# Tuning a nanobody against an archaeal acyltransferase

The target was an acyltransferase from a Candidatus Woesearchaeota archaeon, possibly a single domain of the protein. The site brought its N-terminal stretch together with nearby strands and loops, mixing hydrophobic side chains with many basic ones.

Target sequence: MNKPIARKHQNVIRVFKNKIICLIARYCISNSLRIFLYRFAGVKIGKNVFIGIETFLDDQFPHLIKIEDNVVISFRAILVVHDMKKVVRPIIIRKNSYIGCSSIILPGIIVGENSFVAAGSVVTKDVLSDTVVAGVPAKFLKKMDKSIR

Starting nanobody (VHH): QVQLVESGGGLVQAGDSLRLACAASGITSSIETVGWFRQAPGKEREYIARINIRDGKTYYADSVKGRYTISRDNAKNTAYLQMNSLKPEDTANYYCAAQDIDVNSDESRYYAYWGQGTQVTVSS

Predicted complex (target, then binder):
């Protein structure tokens, strides 16, 4: 399903600079500064996005992470588009979704619109729109109600 | 906020050539890749070709390799699909699509923007 996708050549100097930028973004207190720094590193970030402190966004391939409008990513989440076996696959977080604290989004995952990833979850498969998922590995828990937002 | 409009479809004879155009408007600087897909009645949408806007690299599905050529004119925000040696089995509705994330993929789920489609009919 989520097959490896061939990547463009990496510029070693750019990767090094992006690691420094992402390190600063990860630990700064200001959400506005964090969003600016992640965008500068190449992460595709929409409007009205919150990214919590200590959240790790892949610093080798930041351009393969897309975070759409009105997404909230809580603190200490992990979004990685590559693994130790050099598999590189993008992550897309669709609009109006919530990524709970300390959750892990694996390479190649699309989190559907208006979905909720519970805290501490490990997301190994796409998350359907308008659903709540939880657990390790994350599984469907229930449909998302408008009042929950 | 990108709109795509296809043009150039029509009725042609087997063996003929046809050139499709995909004009982009809106926030076109966000486009990383333009691709073409087609869908015959009752069949699933099929990937045809894509071109990376920044480096110009092209990729083709095996079903059209050697017959179709994708190109771009960045000044006009337009991508083209030149279709040669057309066969009746190429009859389909052809869709232009665009990625706004830098991914090397032929999967339709990575394309954020889609055109309305243009019909290509190849008679024997």
């Amino acid at each position: 399903m989520n097959k490896p996708i061939a990547r463009k050549h990496q510029n070693v100097i750019r990767v090094f600079k992006n690691k420094i930028i992402c390190l600063i973004a990860r630990y700064c207190i200001s959400n506005s500064l964090r969003i600016f720094l992640y965008r500068f590193a190449g992460v595709k970030i929409g409007k009205n996005v919150f990214i919590g402190i200590e959240t790790f966004l892949d610093d080798q391939f930041p351009h393969l992470i897309k975070i759409e409008d009105n997404v909230v990513i809580s603190f200490r989440a992990i979004l990685v588009v590559h693994d130790m076996k050099k598999v590189v696959r993008p992550i897309i977080i669709r609009k109006n979704s919530y990524i709970g604290c300390s959750s892990i989004i694996l390479p190649g995952i699309i989190v559907g619109e208006n979905s909720f990833v519970a805290a501490g979850s490990v997301v190994t498969k796409d998350v359907l729109s308008d659903t709540v998922v939880a657990g390790v590995p994350a599984k469907f828990l229930k449909k998302m109600d408008k009042s929950i937002r | 906020q990108v709109q795509l409009v296809e043009s150039g479809g029509g009725l042609v004879q087997a063996g003929d050539s046809l050139r499709l155009a995909c004009a982009a408007s809106g926030i076109t600087s966000s486009i990383e890749t333009v691709g073409w897909f087609r869908q015959a009645p009752g069949k699933e949408r099929e990937y045809i070709a894509r071109i990376n806007i920044r480096d110009g690299k092209t990729y083709y599905a095996d079903s059209v390799k050697g017959r179709y050529t994708i190109s771009r004119d960045n000044a006009k925000n337009t991508a083209y699909l030149q279709m040669n040696s057309l066969k009746p089995e190429d009859t389909a509705n052809y869709y232009c699509a665009a990625q706004d994330i830098d991914v090397n993929s032929d999967e339709s789920r990575y394309y954020a923007y889609w055109g309305q489609g243009t019909q290509v009919t190849v008679s024997s």

All structures and outcomes here were computed, and none was measured in an experiment. Numbering runs sequentially along each chain, without an antibody scheme.

At the start, the nanobody engaged the target mainly through CDR3, lying against target Ile5, Leu64, Pro90, Ile92 and Ile110 and forming salt bridges to Lys66 and Asp126. CDR1 added a bridge to target Lys44. Each round made swaps in the incumbent, the best design so far, and compared the result with it. Swapped residues always belong to the binder.

## Round 1

In CDR3, Asp100 went to Gln, Ile101 to Thr and Tyr110 to Phe. Asp100 had paired with target Lys66, Ile101 had rested on Leu64 and Lys66, and Tyr110 on Pro90 and Ile92.

The variant scored below the incumbent and had no reliable pose. Losing a charge, some hydrophobic surface or a hydroxyl could each have contributed.

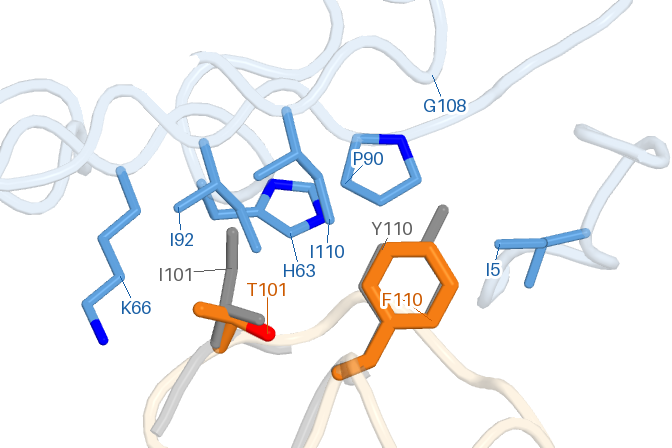
Ile101 to Thr and Tyr110 to Phe, overlaid on the earlier pose near target Lys66, Pro90 and Ile92, with old side chains gray, new ones orange and target residues blue. These views use one predicted model apiece and draw its polar contacts as dashes; only those that persist from model to model count as bonds in the text.

## Round 2

The swaps were Glu32 to Gln in CDR1, and Asp102 to Gln and Tyr110 to Ile in CDR3. Glu32 had bridged to target Lys44, Asp102 had grazed His63 and Leu64, and Tyr110 had covered Pro90 and Ile92.

The predicted effect was negative, and the placement was uncertain. Glutamine cannot form a salt bridge and isoleucine lacks a flat ring, though neither loss was isolated.

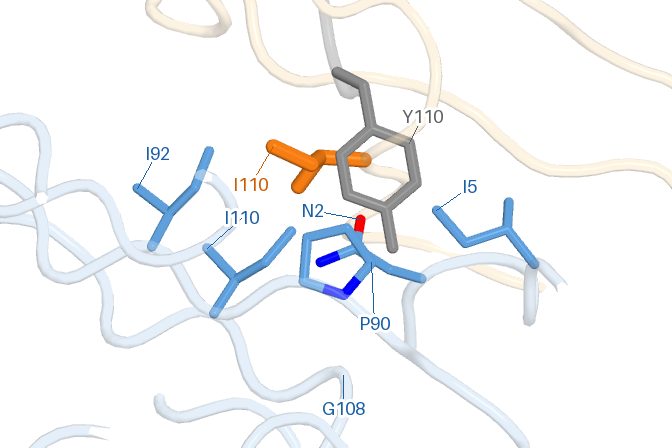
Tyr110 to Ile, with target Pro90, Ile92 and Ile110.

## Round 3

Asp102 to Glu and Tyr110 to Ile came with Arg109 to Asp. This CDR3 arginine had bridged to target Asp126, lain on Ile110 and hydrogen-bonded to Asn2 and the Arg94 backbone.

The set was expected to hurt, and no dependable pose emerged. An acid facing target Asp126 could plausibly have turned attraction into repulsion.

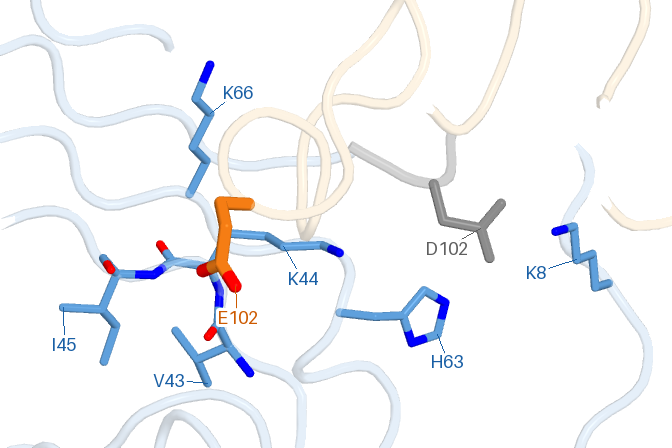
Asp102 to Glu, overlaid on the earlier pose, with target Lys44, His63 and Lys66.

## Round 4

Asp102 became Ile, Val103 became Phe and Arg109 became Ser. Val103 had sat against target Pro90, while Arg109 had reached Asp126.

These swaps were predicted to weaken binding, leaving the docking unresolved. Serine lacks arginine's reach and charge, and phenylalanine may have been too bulky.

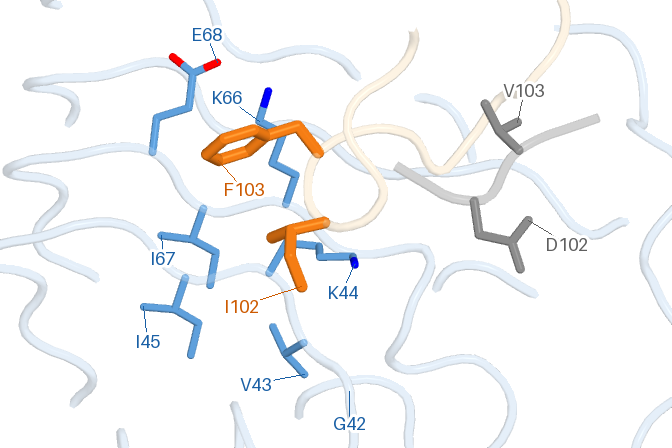
Asp102 to Ile and Val103 to Phe, overlaid on the earlier pose, with target Lys44, Lys66 and Glu68.

## Round 5

Asp102 to Ile was tried alone, where the aspartate had only brushed target His63 and Leu64.

It scored below the incumbent, without a trustworthy pose. A hydrophobic residue beside a leucine looks reasonable, and the contacts did not explain the result.

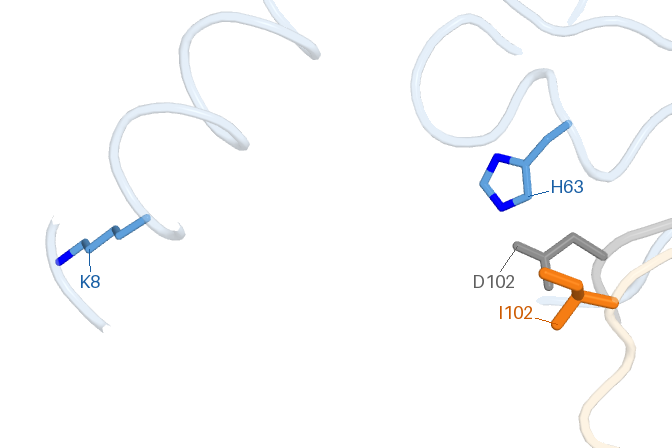
Asp102 to Ile, with target Lys8 and His63.

## Round 6

Asp55 to Ile in CDR2 joined Ser105 to Asn and Tyr110 to Ser. Asp55 had no lasting contact, Ser105 had leaned on target Ile5, and Tyr110 on Pro90 and Ile92.

The predicted effect was negative, with no convincing placement. Removing the ring from that hydrophobic patch was one possible cause.

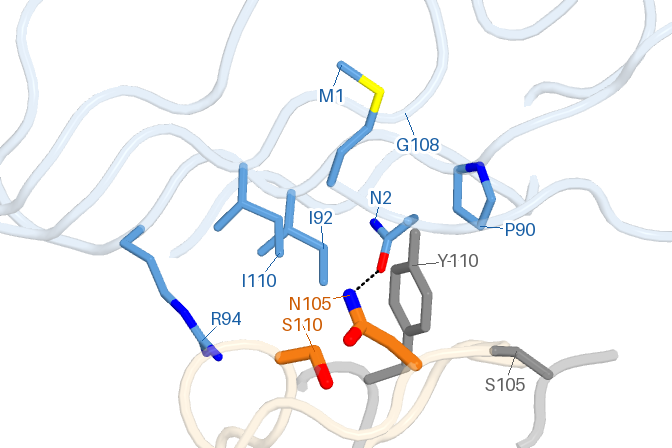
Tyr110 to Ser and Ser105 to Asn, with target Asn2, Pro90 and Ile92.

## Round 7

This round changed Asn104 to Ile, Arg109 to Tyr and Tyr110 to Arg. Asn104 had skimmed target Ile5, and the other two had engaged Asp126 and the Pro90 patch, respectively.

The combination was expected to hurt, and its pose was unreliable. The exchange probably mismatched both residues, taking the positive charge from an acid and offering it to a hydrophobic surface.

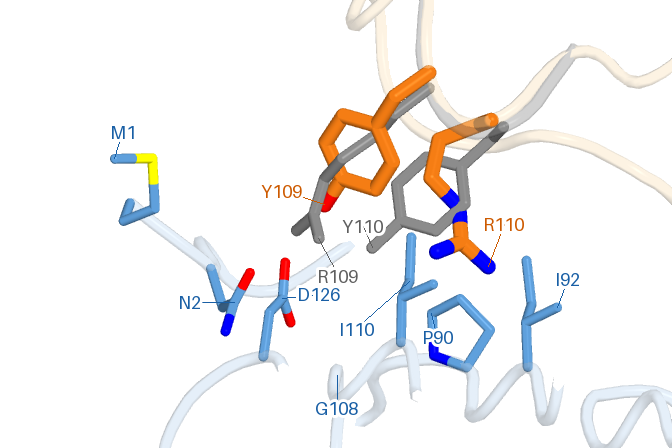
Tyr110 to Arg and Arg109 to Tyr, overlaid on the earlier pose, with target Pro90, Ile92 and Asp126.

## Round 8

Asn104 to Ile was made by itself, at the edge of target Ile5.

The variant scored about level with the incumbent, which stayed. Isoleucine only grazed target Pro4, Ile5 and Ala6, apparently burying little. That pointed to the swaps at 109 and 110 as the trouble in round 7.

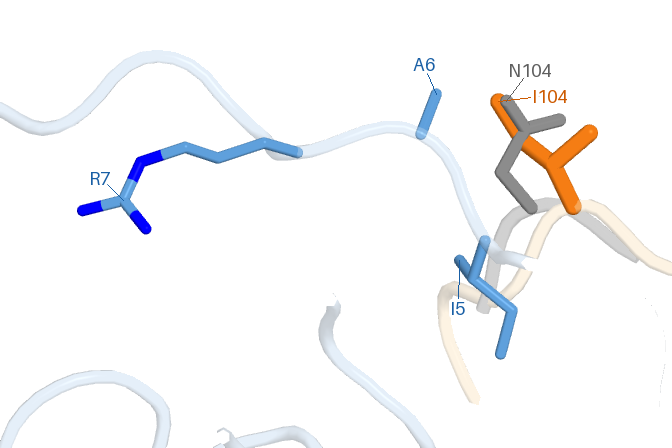
Asn104 to Ile, with target Ile5, Ala6 and Arg7.

## Round 9

Asp102 to Ile was combined with Asn104 to Tyr and Ala112 to Asp, all in CDR3. The old residues had made only glancing contacts: Asp102 with target His63 and Leu64, Asn104 with Ile5, and Ala112 with Lys66.

The variant scored far above the incumbent and replaced it. In a shifted pose, Ile102 settled on target His63 and Leu64, with a main-chain hydrogen bond to His63. Tyr104 lay against Leu64 and Val88, and Asp112 bridged to Lys66 and Arg94, despite nearby Glu68.

Binder Gln99 gained a hydrogen bond to Lys66 and Ile101 reached Ile92, while Val103 left Pro90 and Arg109 came near the like-charged target Arg89. Since Ile102 alone had scored lower, the gain evidently needed its companions, perhaps especially the new acid.

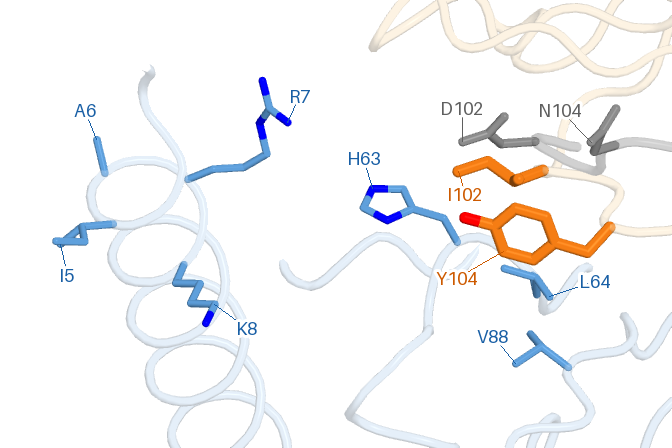
Asp102 to Ile and Asn104 to Tyr, with target His63, Leu64 and Val88.

## Round 10

The swaps were Arg54 to Ala in CDR2, Gln99 to Gly and Ile102 to Tyr. Arg54 had no stable partner, Gln99 had hydrogen-bonded to target Lys66, and Ile102 had held His63 and Leu64.

The predicted effect was strongly negative. Ala54 and Gly99 made no steady contact, Tyr102 merely brushed His63 and Leu64, and binder Ile101 slipped off Lys66 and Ile92. A flexible glycine and a bulky ring may together have unseated the loop.

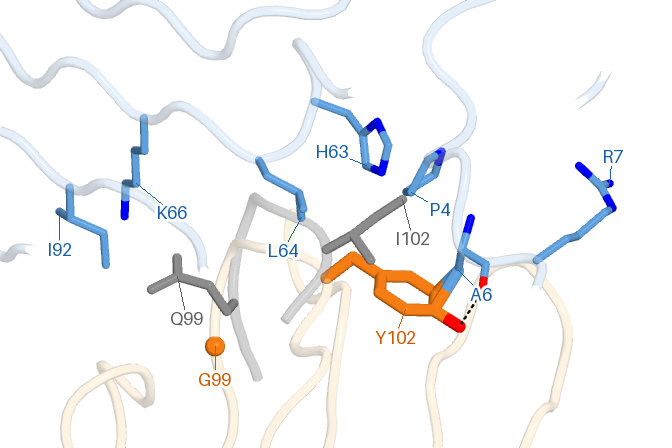
Ile102 to Tyr and Gln99 to Gly, with target His63, Leu64 and Lys66.

## Round 11

Arg54, still without a partner, went to Gly, alongside Ile102 to Pro and Tyr104 to Asn. The latter two had shared target Leu64, also touching His63 and Val88, respectively.

The predicted effect was roughly neutral, so the incumbent remained. Pro102 kept the packing but lost the main-chain bond, Gly54 and Asn104 had no steady contacts, and binder Ile101 left Leu64. This suggested that a compact nonpolar residue sufficed at 102 and that Tyr104 was dispensable.

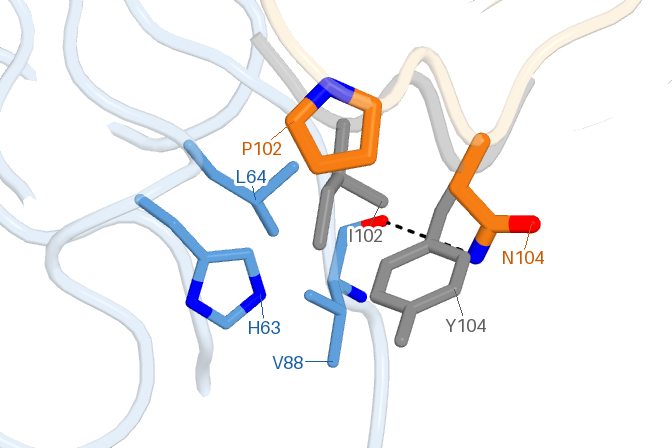
Ile102 to Pro and Tyr104 to Asn, with target His63, Leu64 and Val88.

## Round 12

Ile101 to Tyr was the only swap. The isoleucine had nestled among target Lys44, His63, Leu64, Lys66 and Ile92.

It was predicted to weaken binding greatly, and no credible pose remained. So enclosed a position probably had no room for tyrosine.

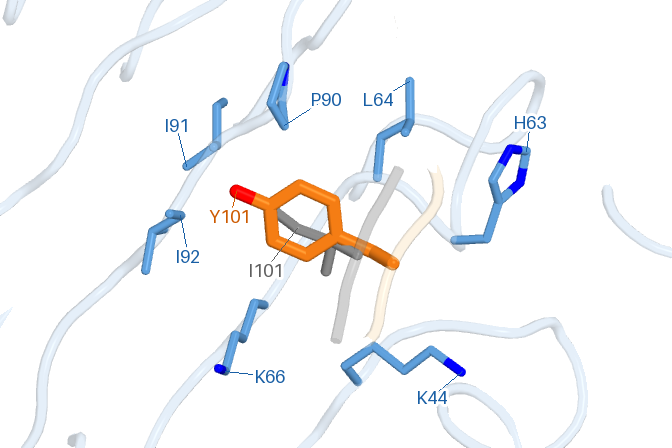
Ile101 to Tyr, with target Lys44, His63, Leu64, Lys66 and Ile92.

## Round 13

Lys57 to Asp reversed the charge of a CDR2 residue that had made no lasting contact.

The swap was expected to help, and the variant became the incumbent. Asp57 formed a salt bridge with target Lys8, the likely source of the gain, although binder Arg54 now sat near the like-charged Lys44.

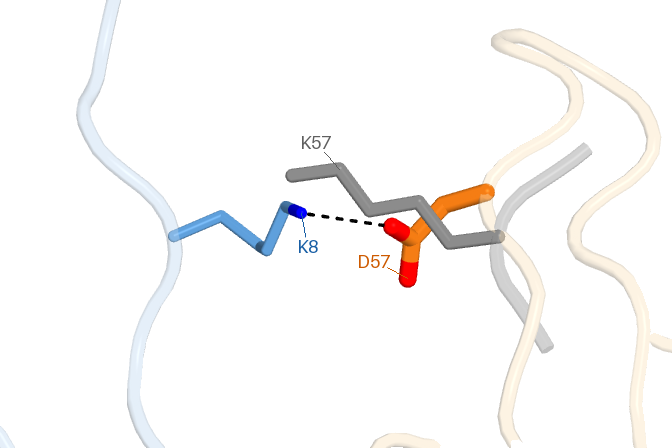
Lys57 to Asp, with target Lys8.

## Round 14

Asn52 to Leu and Tyr59 to Gln altered CDR2 residues with no steady contacts. Tyr104 to Asn removed the ring lying on target Leu64 and Val88.

The predicted effect was positive, and all three were carried forward. Asn104 hydrogen-bonded to the backbone of target Lys3 and Val88 and rested on Ile5. Gln59 grazed Lys3, while Leu52 found no partner. Binder Ser105 bonded to Asn2, Asp106 to the Met1 backbone, and Asp100 packed against Lys44. Binder Glu32 lost its bridge to Lys44, and Arg54 moved away from that lysine.

A better hold on the target's N-terminus may explain the gain. Asn104 had made no such bonds in round 11, however, so it could not take sole credit.

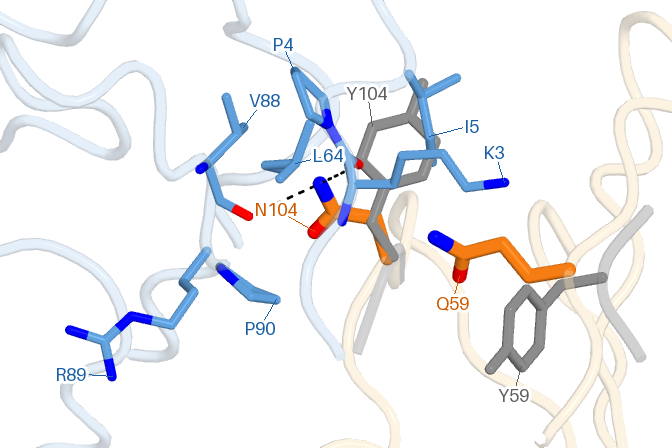
Tyr104 to Asn and Tyr59 to Gln, with target Lys3, Ile5 and Val88.

## Round 15

Asp57 went to Ile, Ile102 to Val and Asp112 to Tyr. The acids had bridged to target Lys8 and to Lys66 and Arg94, respectively, and Ile102 had lain on His63 and Leu64.

The variant scored far below the incumbent. Val102 preserved the isoleucine's contacts, but Ile57 had no steady partner and Tyr112 only leaned on Arg94. The bonds to target Met1 and Asn2 vanished, as did Asp100's packing on Lys44, while binder Glu32 and Arg54 returned to that lysine. The missing salt bridges were the likeliest cause.

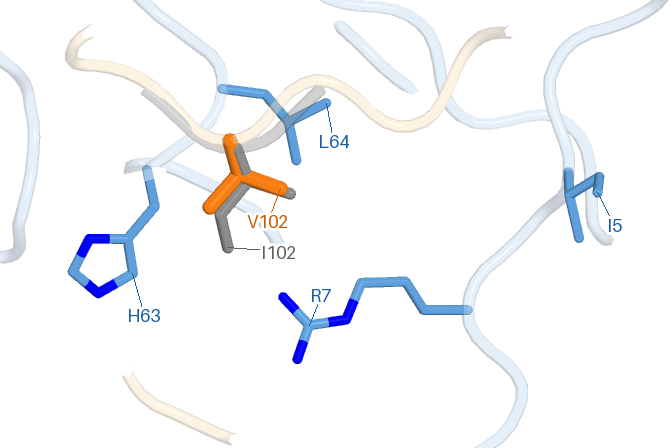
Ile102 to Val, with target His63 and Leu64.

## Round 16

Ile102 to Val accompanied Asp112 to Asn and Tyr113 to Leu. Ile102 had gripped target His63 and Leu64, Asp112 had paired with Lys66 and Arg94, and Tyr113 in CDR3 had brushed Lys66.

The set was expected to hurt badly, and it yielded no reliable pose. Asparagine keeps aspartate's shape without its charge, which again suggested that charge mattered at 112, though the other swaps may have contributed.

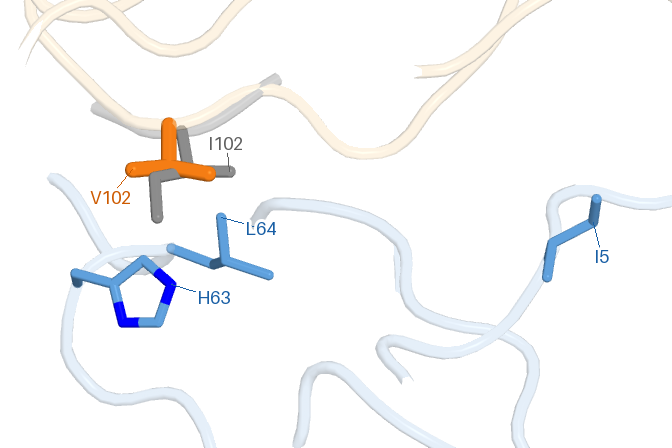
Ile102 to Val, with target Ile5, His63 and Leu64.

## What this target wants

The best design came from round 14. It scored far above the start, with a confidently predicted interface, and carried Asn52 to Leu, Lys57 to Asp, Tyr59 to Gln, Asp102 to Ile and Ala112 to Asp. Position 104 had returned to its original Asn.

Final nanobody: QVQLVESGGGLVQAGDSLRLACAASGITSSIETVGWFRQAPGKEREYIARILIRDGDTQYADSVKGRYTISRDNAKNTAYLQMNSLKPEDTANYYCAAQDIIVNSDESRYYDYWGQGTQVTVSS

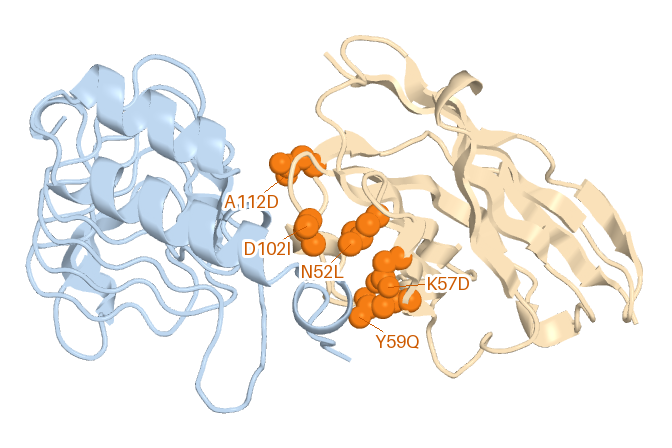
The final complex, with the target pale blue, the binder pale orange and side chains that differ from the start as orange spheres.

The predictions favored acids facing the target's basic residues: binder Asp57 at Lys8, Asp100 at Lys66, and Asp112 at Lys66 and Arg94. They also favored compact hydrophobic side chains at binder 101 and 102, against target His63 and Leu64. Binder Arg109 complemented target Asp126, and Tyr110 covered Pro90 and Ile110, with both bonding to the Gly108 backbone. Polar residues at binder 104 to 106 held the N-terminus, and Gln99 supported the contact with Lys66.

The models argued against tyrosine at binder 101. Less certainly, because those swaps came in groups, they also argued against a large ring at 102, removing the acid at 112, and replacing Arg109 or Tyr110.